The target is a C2 domain-containing protein from Streptomyces.

Target sequence: MTTGKYRHAIVGIAALLCCAAASPHPSPVNAHTKAVPNLRVTVVGARNLHHEDGLLGKNDPFAVVSVGAQRHRTKTVREAGSAVTWNETFTFTAQSAENDLRLQVLDEDLLKNDLIGQARIPVQDILIGETRESWYSVGEGPKARGEVLLKITGEP

Starting minibinder: NPEPPPNTQAGMMARRRRLIARARRNGLEVEVEENPDGFDPETFERFAREFEREIERAARRRQ

Modelled complex:
Amino acid sequence: MTTGKYRHAIVGIAALLCCAAASPHPSPVNAHTKAVPNLRVTVVGARNLHHEDGLLGKNDPFAVVSVGAQRHRTKTVREAGSAVTWNETFTFTAQSAENDLRLQVLDEDLLKNDLIGQARIPVQDILIGETRESWYSVGEGPKARGEVLLKITGEP
Amino acid sequence: NPEPPPNTQAGMMARRRRLIARARRNGLEVEVEENPDGFDPETFERFAREFEREIERAARRRQ
């Protein structure tokens, strides 16, 4: 080879074939993110429900459970005291791993529902087939306004 | 002008709107919030009747 053009052309062809054979490996972004499984949530009931000033008058309570934009409400129990039973089951399709299960208990009225209490329940680590059954405190800050019994099951 | 069926969310919301308008015409102060979770039909009828009675009392006081 007496000219650099022939050497350059041979190297150029080989470089193009090497570049075409090289595949970039995608970053394993999803290797550090775990999707939340589908959820089945049973809202069993509540106990020790209070109004804002601790008055144990009659309420018309219902519960709302939500994951992201998916919201479900129970029926209302008329003229309940501090305890109520709903026994209602809702399902949620898989969301991002960073969504909590939100729980709210409200007193139903025609013009304005009053929030009795709420909770955020981490569910990002639930396993398929795992069931968690617990009383969850509903309230904000140091004031608890009652507890709600939930059954939370991870599903496929 | 067909009205939605009374035991549907649309029907309950329509009745609610009419009751609020009537209350305000009769001098009641009405604080209203959106209800994204809807109404339980079994409890709605009782709330609506109770509010109608409050409107009627307000109307009599304005006579």

Every structure and binding outcome here is computed, and none has been measured.

## Mutant 1: position 39

With F39→Y installed, the binder is predicted to be inferior to the starting design. In the binder's loop, F39 rests against target L110. Tyrosine keeps that contact, reaches target E108 and hydrogen-bonds to the L110 backbone, but binder D40 loses its hydrogen bond to the backbone of target T76. The new bond may come at the cost of a more useful one.

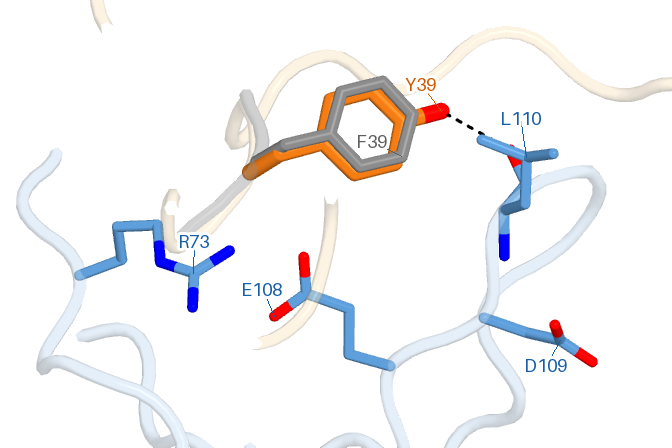
F39→Y is shown with the old side chain in gray, the new one in orange, and target R73, E108, D109 and L110 in blue. The close-ups each come from a single predicted structure, whose polar contacts are dashed; the text goes by what most predictions agree on, which may be fewer bonds.

## Mutant 2: positions 30, 36 and 37

If V30→L + P36→K + D37→V is applied to the loop, predicted binding goes up, and all three edits are carried forward. L30 lies against target L111, as valine did. Where proline had no steady contact, K36 hydrogen-bonds through its backbone to target R71. V37 gives up aspartate's salt bridge to R71 but touches target F62 as well as V64, a nonpolar patch that plausibly suits it. Binder N35 loses its hydrogen bond to target N113. No single edit can take the credit.

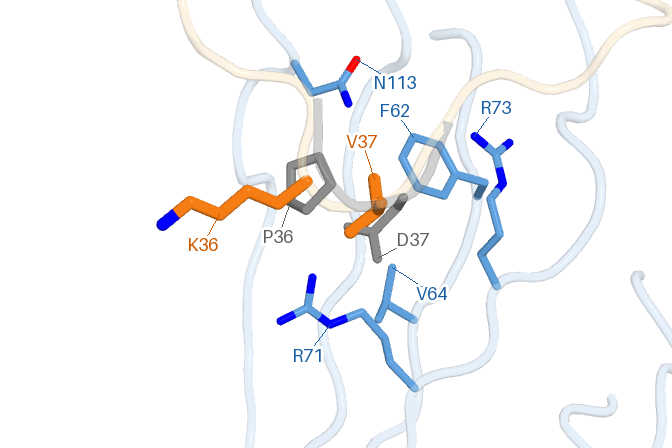
D37→V and P36→K are shown with target F62, V64, R71, R73 and N113.

## Mutant 3: position 40

For the D40→N mutant, predicted affinity declines sharply. Loop residue D40 sits against target K75 and T76, hydrogen-bonds to the T76 backbone, and uses its own backbone to bond with target E108. Asparagine only grazes these residues. Since the side chains are similar in size, the carboxylate's charge or hydrogen-bonding pattern probably matters.

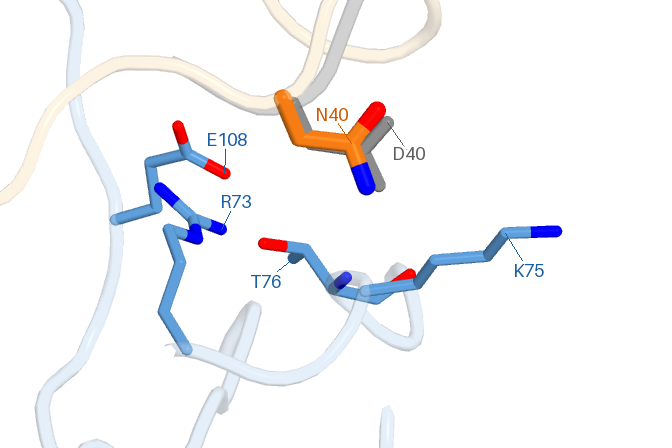
D40→N is shown with target R73, K75, T76 and E108.

## Mutant 4: position 44

Against the best design so far, F44→Q ranks far lower for predicted binding. F44, in the binder's second helix, leans on target L110. With glutamine, the binder cannot be placed reliably, so there are no new contacts to interpret. A flexible polar chain may be a poor substitute for a ring here.

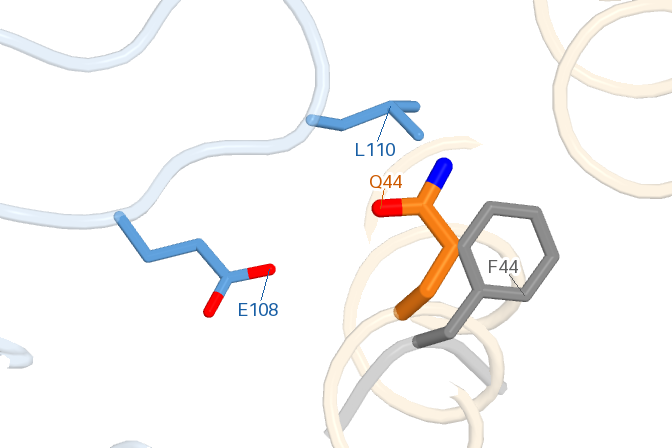
F44→Q is shown with target E108 and L110.

## Mutant 5: position 47

When F47→K is introduced, the modelled complex is tighter, and the edit is kept. On the second helix, F47 lies against target L110 but also the acidic D60, E108 and D109. Lysine forms a salt bridge with D60 and stays against D109. A positive charge seems to suit this acidic patch, even though binder R16 and F39 lose their packing against L110.

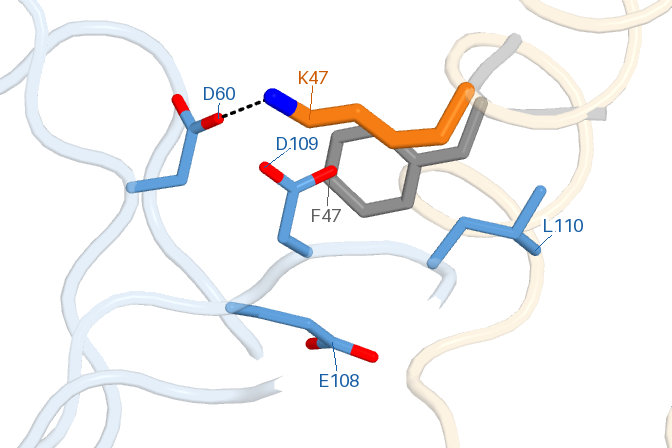
F47→K is shown with target D60, E108, D109 and L110.

## Mutant 6: position 16

With R16→F installed, the binder is expected to be far inferior. From the first helix, R16 hydrogen-bonds to the backbone of target L110 and L111. Phenylalanine touches both leucines but cannot donate those bonds, which probably explains much of the loss. New hydrogen bonds appear along the binder's loop, while I20 loses contact with target L111 and E33 loses its salt bridge to target K112.

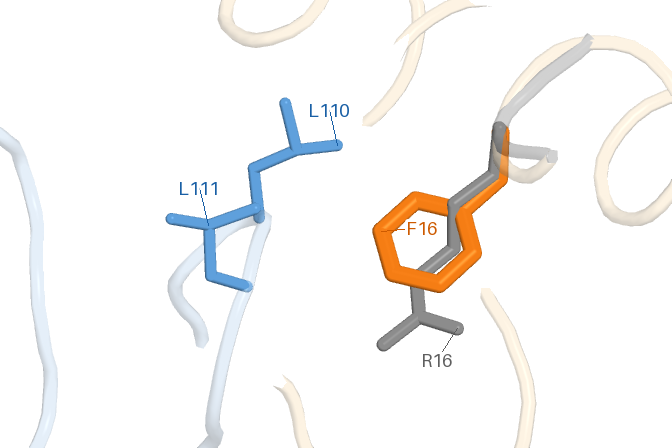
R16→F is shown with target L110 and L111, with the old binder laid onto the new pose.

## Mutant 7: positions 16, 30 and 39

If R16→M + L30→M + F39→I is applied, predicted binding goes down steeply. M16 touches target L111 without arginine's hydrogen bonds, M30 reaches target Y6 as well as L111, and I39 stays at the fringe of the interface, as F39 now does. The binder shifts, breaking the contacts of K36 with target R71 and V37 with target F62. Losing R16 is a likely contributor, though the edits cannot be separated.

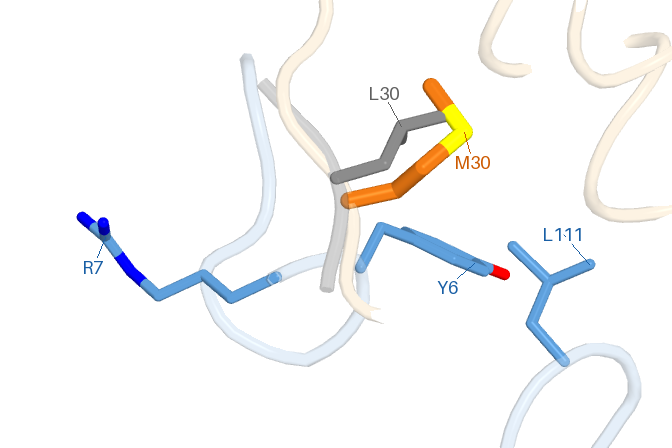
L30→M is shown with target Y6, R7 and L111, with the old binder laid onto the new pose.

## Mutant 8: positions 16, 46 and 48

For R16→L + R46→K + A48→E, computed affinity declines. L16 meets target L110 but offers no hydrogen bonds. On the second helix, K46 loses arginine's salt bridge to target D60 while remaining near the like-charged target R78. Position 48 only brushes L110 before and after. Either loss of polar contacts could contribute.

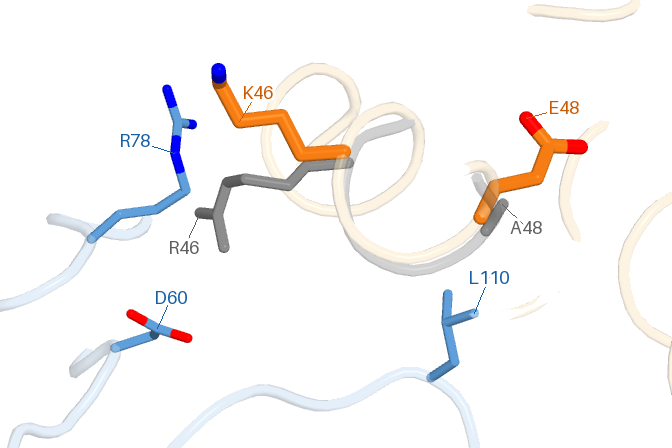
R46→K and A48→E are shown with target D60, R78 and L110.

## Mutant 9: positions 33, 46 and 51

Compared with the best design so far, E33→D + R46→L + F51→Q ranks far lower for predicted binding. Beforehand, E33 pairs backbone to backbone with target L111 and forms a salt bridge with target K112, R46 bridges to target D60, and F51 covers target L110 and L111. The mutant has no dependable placement, so the contacts cannot show which edit is responsible.

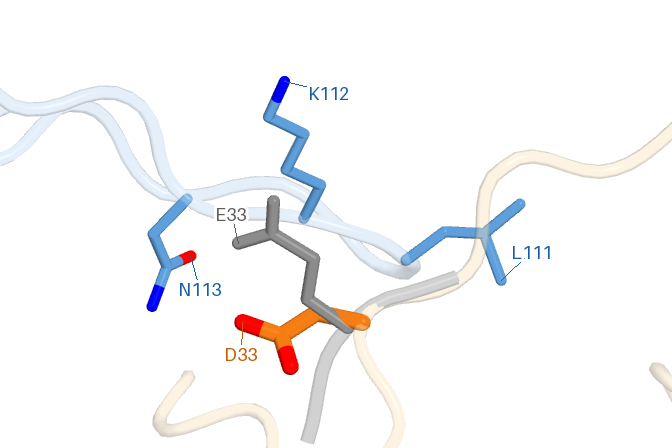
E33→D is shown with target L111, K112 and N113, with the mutant laid onto the earlier design's pose.

## Mutant 10: positions 16, 32 and 40

When R16→D + V32→W + D40→L is introduced, the complex is predicted to be far weaker. The edits remove the hydrogen-bonding side chains of R16 and D40 and put a bulky ring where V32 meets target L111. The new arrangement is too uncertain to read, but the result agrees with the single edits at 16 and 40.

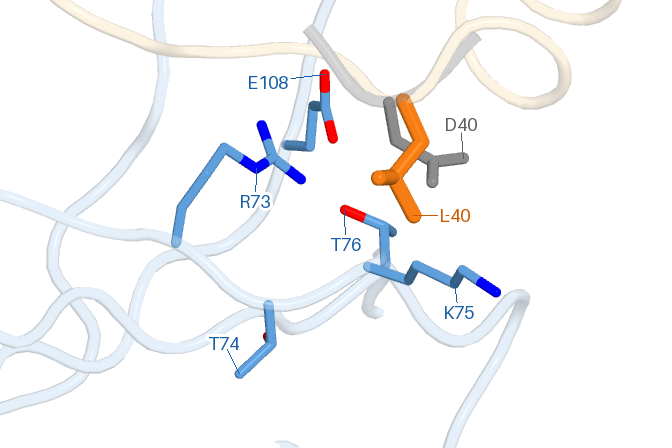
D40→L is shown with target R73, T74, K75, T76 and E108, with the mutant laid onto the earlier design's pose.

## Mutant 11: position 33

With E33→Q installed, the binder is predicted to be about equivalent, and E33 stays. Glutamine keeps the backbone bond to target L111 and still lies along target K112, but loses the salt bridge. Meanwhile, binder K47 gains one with target D109. The bridge to K112 therefore seems either dispensable or compensated.

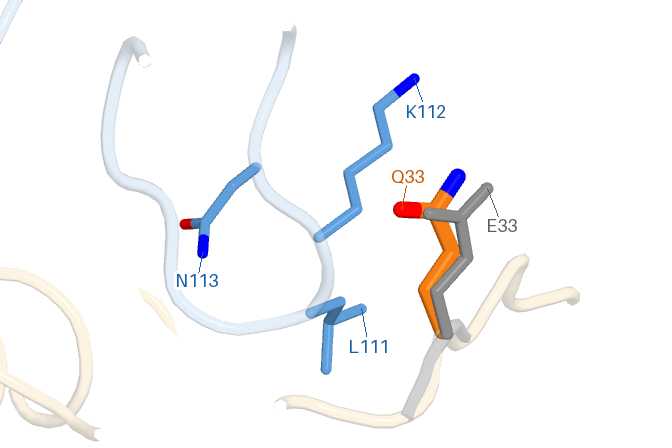
E33→Q is shown with target L111, K112 and N113.

## Mutant 12: position 35

If N35→G is applied, modelled binding goes down. N35 only skims target N113 and glycine has no steady contact, so direct contacts explain little. Nearby, binder V32 leaves target L111, E33 loses its bridge to target K112, and K36 trades target R71 for D109 and N113. Glycine's flexibility may let the loop settle differently.

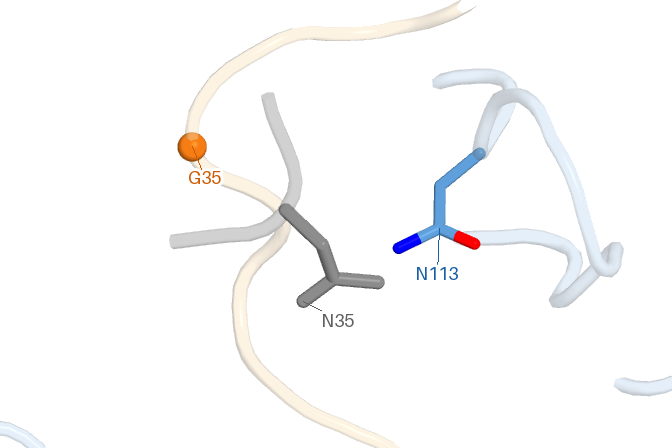
N35→G is shown with target N113.

## Mutant 13: positions 1, 36 and 46

For N1→Q + K36→D + R46→K, predicted affinity holds roughly steady, and the edits are not kept. Position 1 has no steady contact either way. D36 retains the backbone bond to target R71 and adds a salt bridge to it, while position 46 switches its salt bridge from target D60 to E79. These changes may each be neutral, or they may cancel.

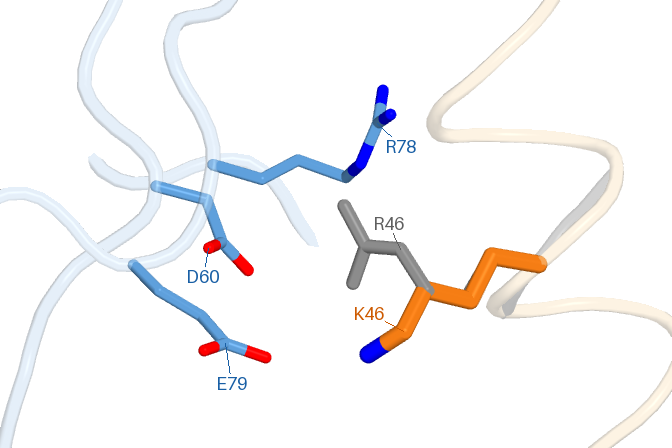
R46→K is shown with target D60, R78 and E79.

## Mutant 14: positions 31, 33 and 40

Set against the best design so far, E31→H + E33→V + D40→T ranks far lower for computed binding. Both glutamates' salt bridges to target K112 disappear, although V33 keeps the backbone bond to target L111. T40 preserves aspartate's contacts and adds hydrogen bonds to target R73 and T76. Removing three negative charges beside basic target residues may outweigh those additions.

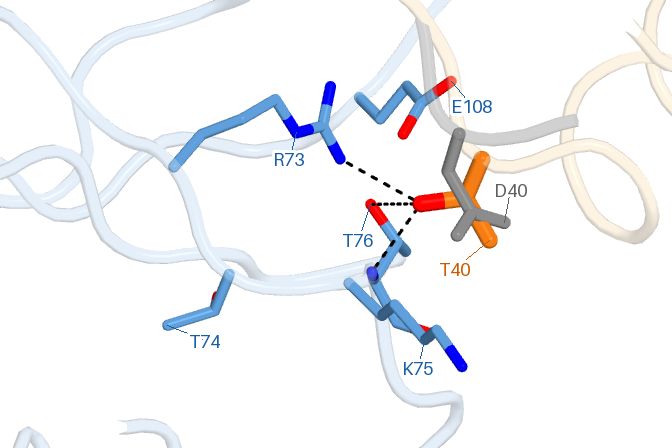
D40→T is shown with target R73, T74, K75, T76 and E108.

## Mutant 15: position 36

When K36→M is introduced, the predicted complex is weaker. The backbone bond to target R71 is lost, and methionine settles against target L111 and K112. Binder V32 and V37 lose their contacts with target L111 and F62, respectively, and E33 loses its salt bridge. The nonpolar side chain may draw the loop out of position.

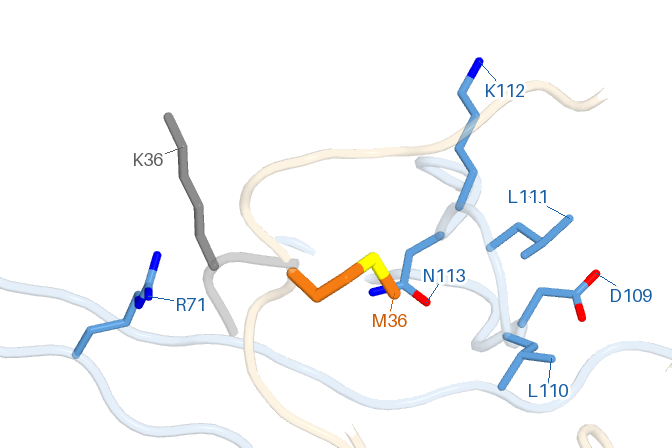
K36→M is shown with target R71, D109, L110, L111, K112 and N113.

## Mutant 16: position 44

With F44→H installed, the binder is expected to be roughly equivalent, and F44 stays. Histidine makes much less contact with target L110, while binder R16 gains packing against L110 and L111. Given glutamine's poor result, a flat ring may matter more here than close contact with L110.

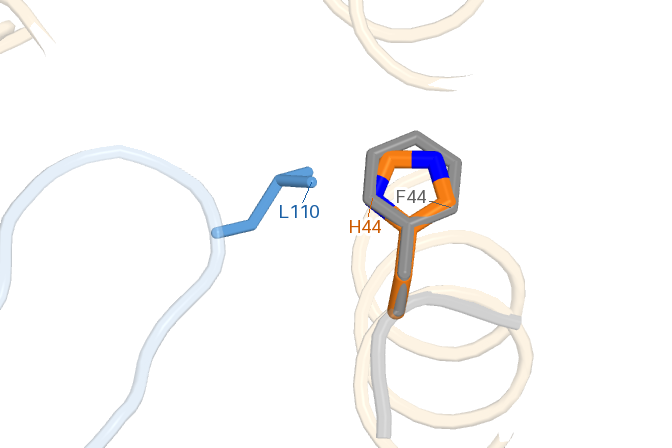
F44→H is shown with target L110.

## What the predictions favor

The best design overall carries V30→L + P36→K + D37→V + F47→K. It is predicted to bind far better than the start, with a confidently modelled interface.

Final sequence: NPEPPPNTQAGMMARRRRLIARARRNGLELEVEENKVGFDPETFERKAREFEREIERAARRRQ

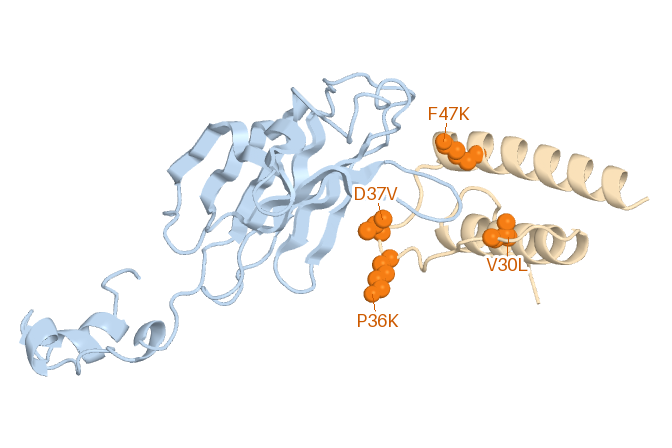
The final complex is shown with the target in pale blue, the binder in pale orange, and side chains that differ from the start as orange spheres.

The predictions favor a binder that surrounds target L110 and L111 with nonpolar side chains at 20, 30, 32 and 51 and a ring at 44, while R16 hydrogen-bonds to their backbone. In the binder's loop, they favor aspartate at 40 beside target T76, and backbone bonds from 33, 36 and 38 to target L111, R71 and R73. Lysine at 47 suits the acidic patch around target D60. Valine at 37 appears to suit target F62 and V64, though it is never tested alone.

The predictions argue against replacing R16 or D40, and against glycine at 35, methionine at 36, tyrosine at 39 or glutamine at 44. They tolerate losing the charge at 33 alone, but disfavor the mutant that strips it from 31, 33 and 40 together.